# Mutating a nanobody against a phasin domain-containing protein

The target is a bacterial phasin domain-containing protein.

Target sequence: MPTHAELATSLLVDAAEFFRTLAEQNEPLREQMTENANVFEQMAELLLKNPTGDLDGAKLADLAGKLLKDSATFFNTLAEQNEPIRKMMMENASVYIKIADLLMKNPLGEINAS

Starting nanobody, numbered sequentially along the chain: QVQLQESGGGLVQPGGSLRLSCAASGFPAEFYKMSWVRQAPGEGREWVSSITPFNLNTFYAKSVKGRFTIARDNVKNTLYLLMDSLKSDDTAVYYCAKREATSGGIYYSWGQGTQVTVSS

Computed backbone of the complex, before any changes:
Amino acid sequence: MPTHAELATSLLVDAAEFFRTLAEQNEPLREQMTENANVFEQMAELLLKNPTGDLDGAKLADLAGKLLKDSATFFNTLAEQNEPIRKMMMENASVYIKIADLLMKNPLGEINAS
Amino acid sequence: QVQLQESGGGLVQPGGSLRLSCAASGFPAEFYKMSWVRQAPGEGREWVSSITPFNLNTFYAKSVKGRFTIARDNVKNTLYLLMDSLKSDDTAVYYCAKREATSGGIYYSWGQGTQVTVSS
């Protein structure tokens, strides 16, 4: 079964791909969305390599969890502004928050562990 | 080890329907981005559809949107492509792909493919 860190990595990479799509489609957002995608991909790589590691005195799990929660906030903002995607964005946000909480509590835990 | 096995291809008339299956083993498919990609004879690979982790989002190439549906059965650990209103241009080998994230980068694991032929 995948660890919480592996699940978080999967979501970080997926969010990075979403940000790159927004960058391609929205010139005023291009610089910021590209930088977001780069940061998420870098965090995914670091977290997967060393799930219990640190960066500058902070746990990677806490830093990655914050990125996931920031993404959830962004998805909820999109949901508020865009009725056709509202349900989808809210479901994305809910899952990102749940995985962030699991990651920050125990990055080596496994989904469905009894 | 990751294994992907496609099935369900065949010969079908224009306007017909098929359901492709991709049986996944060695990993719980629900938690990973998975895609369908097709390759017609003498052509490059063409992305068809993707489903994101946790079945949160689905995406389709313009050429298939409205006709194809990607789905994933997490109990059976199987990815599907439901193809309706098939056209001769849909003739191709259809591959199932899993996005791999590693410390060395992002790669895809591929199945062996299943042939779909749309012909009168």

All structures and outcomes here are computed predictions, not laboratory measurements.

## Trial 1: Ile106→Met

Ile106, in the binder's CDR3 loop, rests against target Val13. Versus the starting design, the Met variant is probably the stronger binder, and it becomes the reference. Met106 keeps the same partner, while binder Tyr32 replaces Pro28 against target Pro2, and binder Phe31 and Pro53 lose contacts with target Ser10 and Asp14. A flexible, unbranched side chain may let the binder settle differently, though the contacts do not clearly explain the gain.

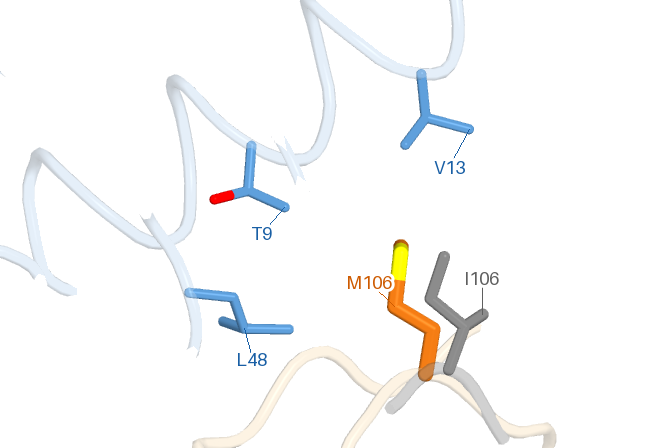
Ile106→Met near target Val13, with the old binder laid onto the new pose (old side chain gray, new orange, target blue). Here and below, any dashes link polar atoms that lie close in one sampled model; the text counts only contacts that most of the models share.

## Trial 2: Phe31→Met

Phe31 in CDR1 lies against the target's loop residues Met1, Pro2 and Ile111. The mutation is predicted to destabilize the complex. Met31 reaches the same residues, but binder Phe54 loses target Ile99. The rigid ring may seat the binder better than a flexible chain does.

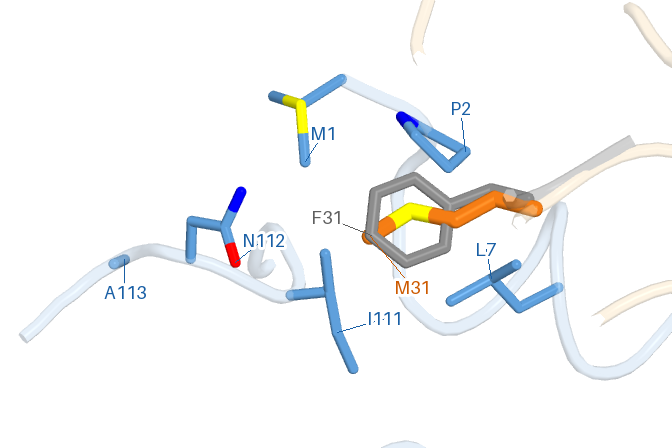
Phe31→Met with target Met1, Pro2 and Ile111.

## Trial 3: Phe54→Tyr + Met106→Asp

Phe54 in CDR2 covers target Leu7, Val95 and Ile99, and binder Met106 touches target Val13. The expected effect on binding is unfavorable. Tyr54 retains the ring's partners, whereas Asp106 makes no lasting contact. Both mutations bring polar groups to nonpolar surfaces, so either could be responsible.

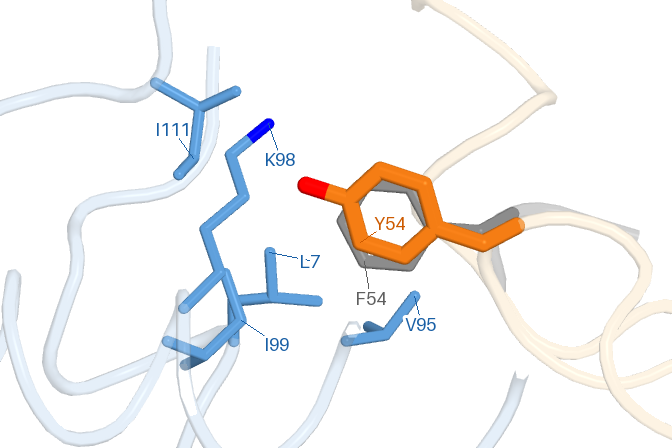
Phe54→Tyr with target Leu7, Val95 and Ile99.

## Trial 4: Phe31→Arg + Arg99→Leu

Binder Phe31 meets target Met1, Pro2 and Ile111, while Arg99 in CDR3 forms a salt bridge with target Asp14. Versus the reference, the variant is predicted to bind far more weakly. It cannot be placed reliably on the target. Charging a hydrophobic contact and removing an ion pair are both plausible causes.

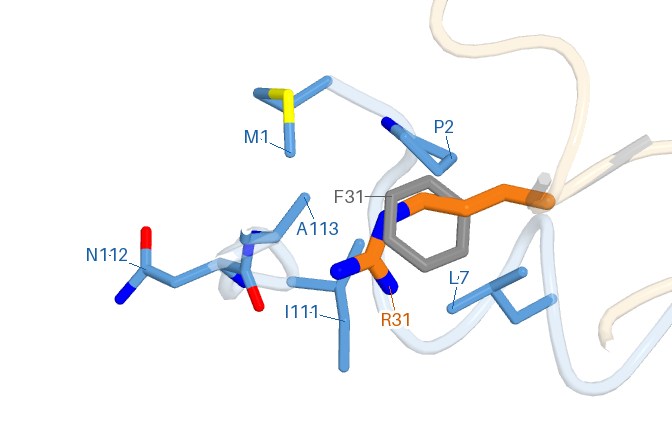
Phe31→Arg laid onto the reference pose, near target Met1, Pro2 and Ile111.

## Trial 5: Leu56→His + Ser103→Met

Leu56 in CDR2 lies along target Glu91, Asn92 and Val95, and Ser103 in CDR3 grazes target Leu48 and Lys49. Together the mutations greatly destabilize the modelled complex, leaving its arrangement uncertain. Polar histidine may fit this helical surface poorly, but the trial cannot separate the two changes.

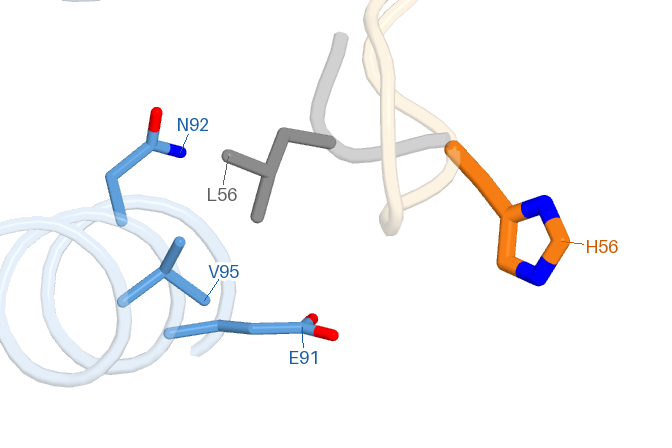
Leu56→His laid onto the reference pose, near target Glu91, Asn92 and Val95.

## Trial 6: Asn57→Tyr + Ser103→Ile

Asn57 in CDR2 hydrogen-bonds to target Asn92, while binder Ser103 only brushes target Leu48 and Lys49. The computed effect on binding is strongly unfavorable, and no dependable binding geometry emerges. Losing the amide's hydrogen bond, or adding bulk at either site, could account for this.

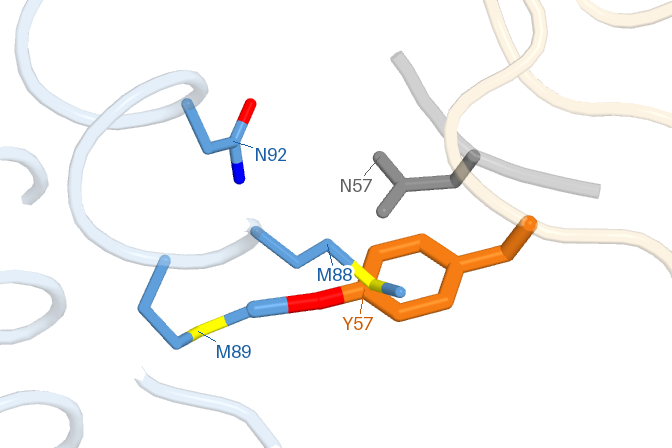
Asn57→Tyr with target Met88, Met89 and Asn92.

## Trial 7: Phe54→Leu

Binder Phe54 sits on target Leu7, Val95 and Ile99. Against the reference, the Leu variant is expected to be a much weaker binder. Its position on the target is unresolved. Since leucine is also hydrophobic, the patch probably needs the reach and flat face of the ring.

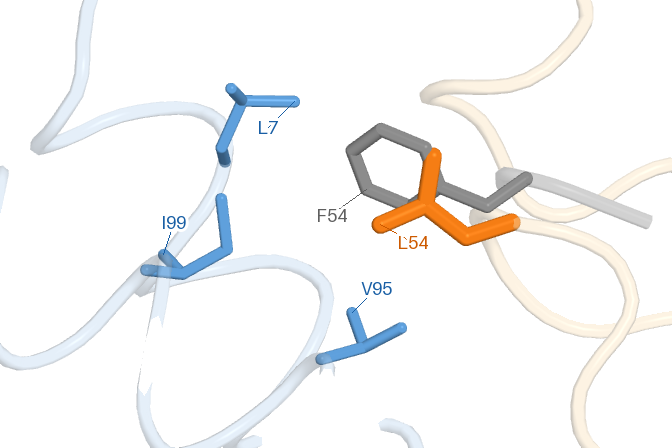
Phe54→Leu with target Leu7, Val95 and Ile99.

## Trial 8: Tyr32→Asn + Met106→Phe

Tyr32 in CDR1 touches target Pro2, and binder Met106 touches target Val13. The pair is predicted to destabilize the complex severely, and new contacts cannot be assigned. Asparagine gives up a ring suited to proline, and phenylalanine may be too rigid to replace methionine. Either could matter.

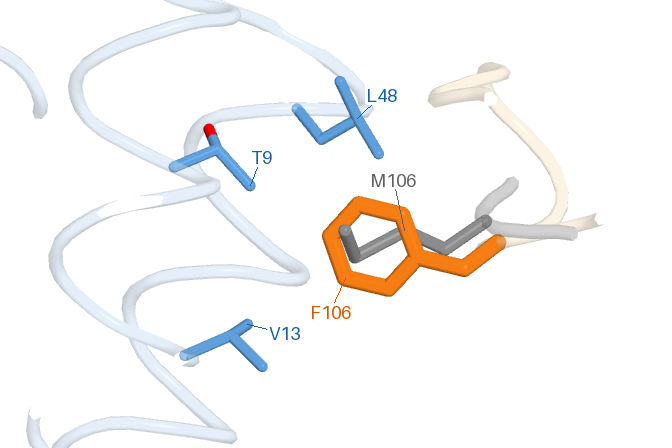
Met106→Phe with target Thr9, Val13 and Leu48.

## Trial 9: Thr102→Leu

Thr102 in CDR3 makes only glancing contact with target Leu48. The modelled effect on binding is strongly unfavorable, with no trustworthy placement of the binder. So slight a contact does not explain the loss, although threonine may help shape the loop.

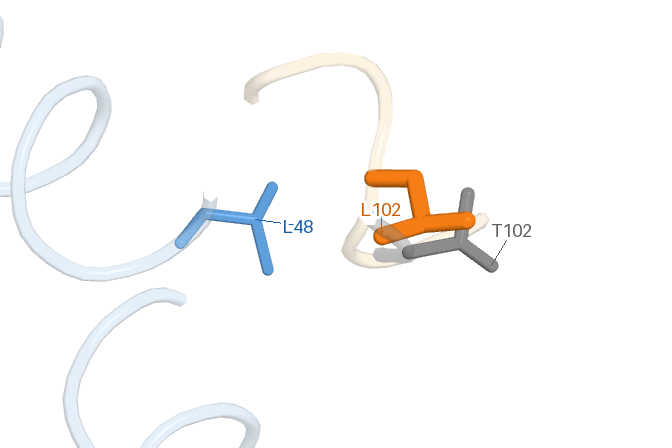
Thr102→Leu laid onto the reference pose, near target Leu48.

## Trial 10: Asn55→Asp + Ala101→Leu

Asn55 in CDR2 has no persistent target contact, and Ala101 in CDR3 just reaches target Glu6, Ser10 and Leu48. The variant is predicted to bind more strongly than the reference, and both mutations are carried forward.

Leu101 lies against target Thr9, Ser10 and Val13, while Asp55 still has no partner. Binder Tyr32 and Met106 loosen from target Pro2 and Val13, respectively. Fuller coverage of the helix by leucine is a likely reason for the gain, but Asp55 could contribute indirectly.

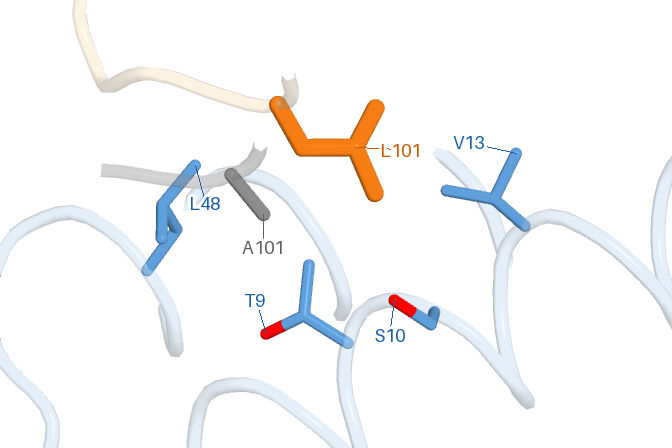
Ala101→Leu with target Thr9, Ser10 and Val13.

## Trial 11: Lys33→Arg + Leu101→Asn

Lys33 in CDR1 forms a salt bridge with target Glu17, and binder Leu101 covers target Thr9, Ser10 and Val13. The mutations destabilize the computed complex. Yet Arg33 pairs with both target Asp14 and Glu17, and Asn101 touches target Thr9 and hydrogen-bonds to Ser10. Polar groups must shed water to form such bonds, and here the bonds may not repay that cost.

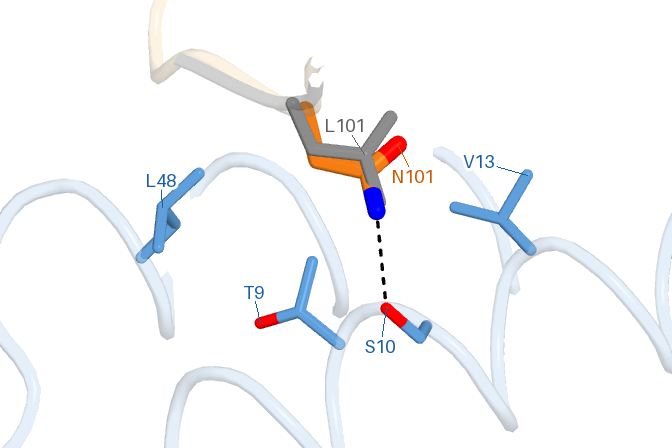
Leu101→Asn with target Thr9, Ser10 and Val13.

## Trial 12: Tyr32→Trp + Leu101→Asp

Binder Tyr32 now only skims target Pro2, while binder Leu101 rests on target Thr9, Ser10 and Val13. The predicted effect on binding is strongly unfavorable. Trp32 settles against target Pro2, but Asp101 keeps only target Val13. A carboxylate against nonpolar surface, on an already acidic helix, is probably costly, though tryptophan's bulk may also hurt.

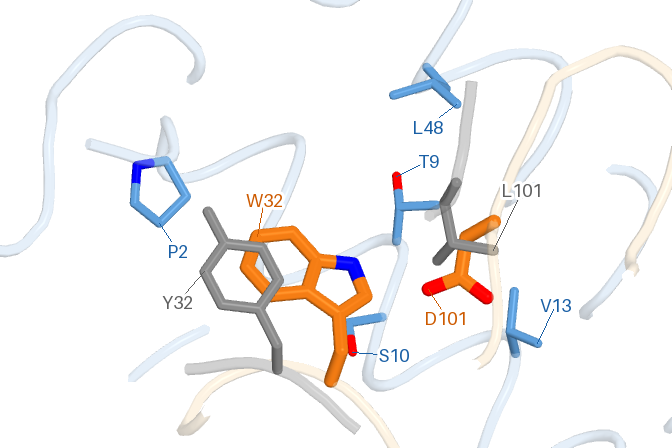
Tyr32→Trp + Leu101→Asp with target Pro2, Thr9, Ser10 and Val13.

## Trial 13: Tyr32→Phe + Ser103→Met

Binder Tyr32 lightly touches target Pro2, as binder Ser103 does target Leu48 and Lys49. The variant is predicted to bind about as well as the reference, which is retained. Phe32 makes firmer contact with target Pro2, and Met103 with target Lys49. These contacts may be worth little, or the two effects may cancel.

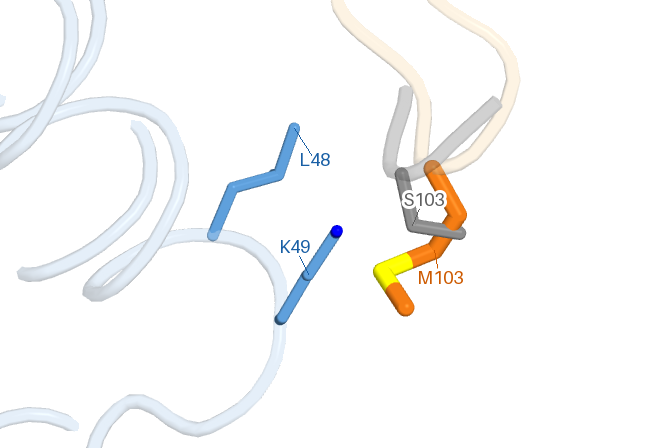
Ser103→Met with target Leu48 and Lys49.

## Trial 14: Leu56→Tyr + Ser103→Tyr

Binder Leu56 fits against target Glu91, Asn92 and Val95, and binder Ser103 grazes target Leu48 and Lys49. The mutations are expected to destabilize the complex greatly, and no reliable arrangement is found. As in trial 5, a ring at position 56 may fit poorly, but both trials also alter position 103.

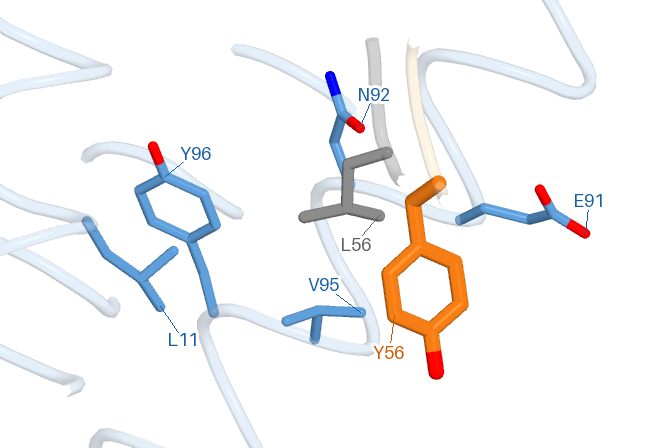
Leu56→Tyr with target Glu91, Asn92 and Val95.

## Trial 15: Phe31→Trp

In this reference, binder Phe31 contacts target Met1, Pro2, Leu7 and Ile111. The computed effect on binding is strongly unfavorable. Trp31 loses target Met1, and binder Leu56 loses target Glu91. These shifts are modest for so large a decline, but together with trial 2 the result suggests a site matched to phenylalanine's size and shape.

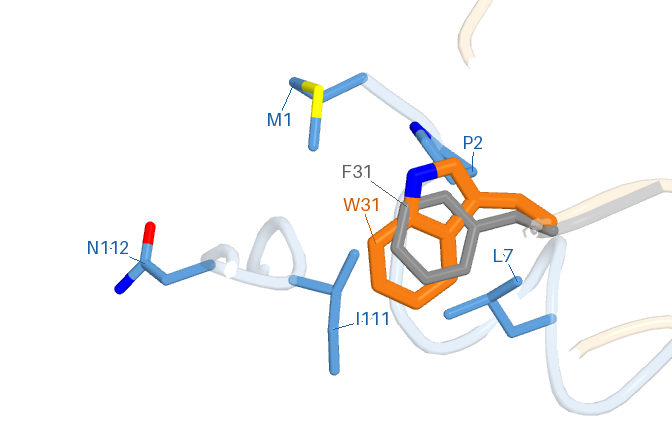
Phe31→Trp with target Met1, Pro2, Leu7 and Ile111.

## Trial 16: Leu101→Val + Ser103→Met

Binder Leu101 lies on target Thr9, Ser10 and Val13, while binder Ser103 brushes target Leu48 and Lys49. The variant is predicted to be the stronger binder and becomes the reference.

Val101 contacts target Glu6, Thr9 and Leu48, whereas Met103 hardly engages the target. Binder Tyr32 and Met106 regain target Pro2 and Val13, although binder Phe31 loses target Leu7. Compact valine may preserve hydrophobic contact while leaving room for Met106, but neither mutation is tested alone.

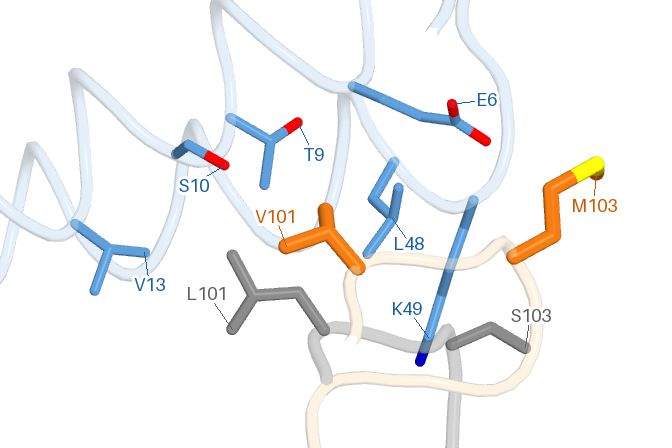
Leu101→Val + Ser103→Met with target Glu6, Thr9, Leu48 and Lys49.

## Trial 17: Asn57→Leu

The amide of binder Asn57 hydrogen-bonds to target Asn92. The mutation destabilizes the modelled complex. Leu57 touches target Phe18, and binder Leu56 gains a backbone hydrogen bond to target Asn92 and contact with target Tyr96. These additions apparently fail to compensate for a small, well-placed polar side chain.

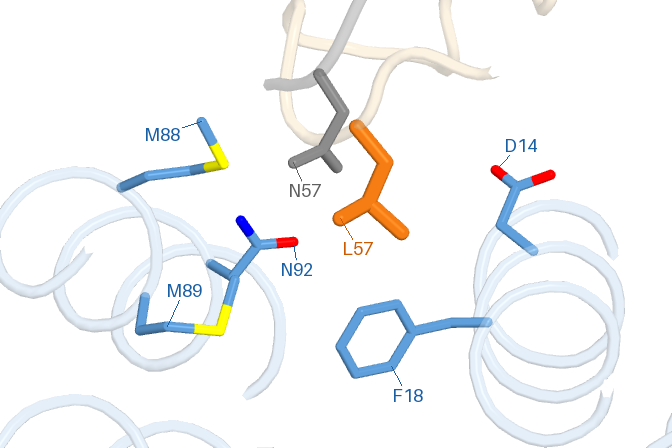
Asn57→Leu with target Phe18, Met88 and Asn92.

## Trial 18: Phe54→Leu

Binder Phe54 still spans target Leu7, Val95 and Ile99 in the updated reference. The predicted effect on binding is strongly unfavorable. Leu54 scarcely reaches target Leu7 and Val95 and loses Ile99. Binder Tyr32 also releases target Pro2, and binder Val101 releases target Glu6 and Leu48. Consistent with trial 7, the ring seems to anchor the wider interface.

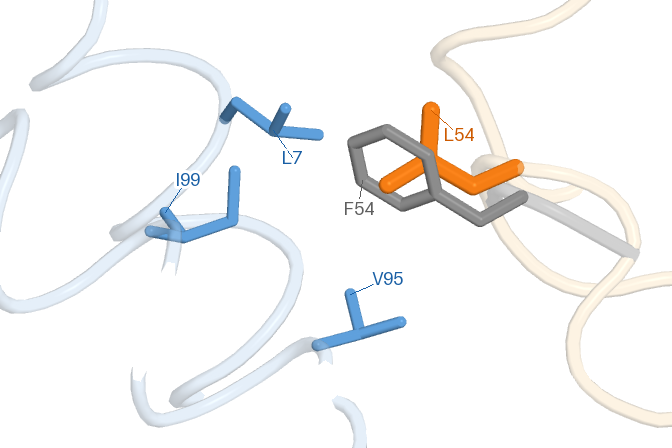
Phe54→Leu with target Leu7, Val95 and Ile99.

## The final design: Asn55→Asp + Ala101→Val + Ser103→Met + Ile106→Met

The best design is the variant from trial 16, which is predicted to bind far better than the starting nanobody and has a confidently modelled interface.

Final sequence: QVQLQESGGGLVQPGGSLRLSCAASGFPAEFYKMSWVRQAPGEGREWVSSITPFDLNTFYAKSVKGRFTIARDNVKNTLYLLMDSLKSDDTAVYYCAKREVTMGGMYYSWGQGTQVTVSS

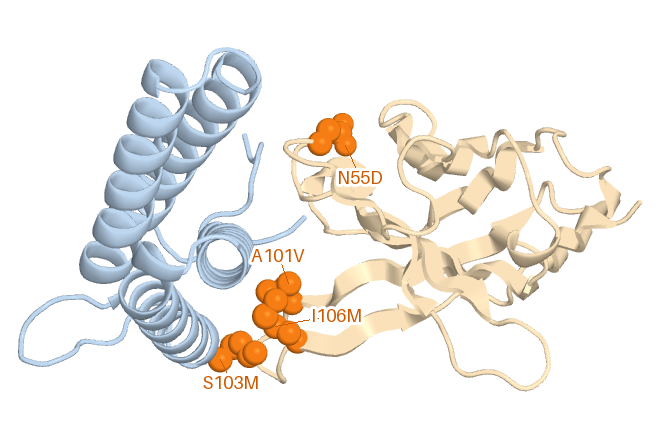
The final complex, with the target pale blue, the binder pale orange and side chains that differ from the start as orange spheres.

## What this target wants from a binder

The predictions favor phenylalanine at two binder positions: 54, against target Leu7, Val95 and Ile99, and 31, against target Met1, Pro2 and Ile111. Hydrophobicity alone seems insufficient, since leucine at 54 and methionine or tryptophan at 31 each fare worse. In CDR3, they favor methionine at 106 beside target Val13. Paired mutations suggest, less firmly, a compact nonpolar residue at binder position 101 and leucine at 56.

The favored designs also keep the salt bridges from binder Lys33 to target Glu17 and from binder Arg99 to target Asp14, though neither is tested alone, and the hydrogen bond from binder Asn57 to target Asn92.

The predictions discourage leucine at binder positions 57 and 102. Subject to the uncertainty of paired changes, they also discourage aspartate at 101 or 106, asparagine at 101 and rings at 56. Overall, they favor side chains of matching shape and polarity over those that merely add contacts.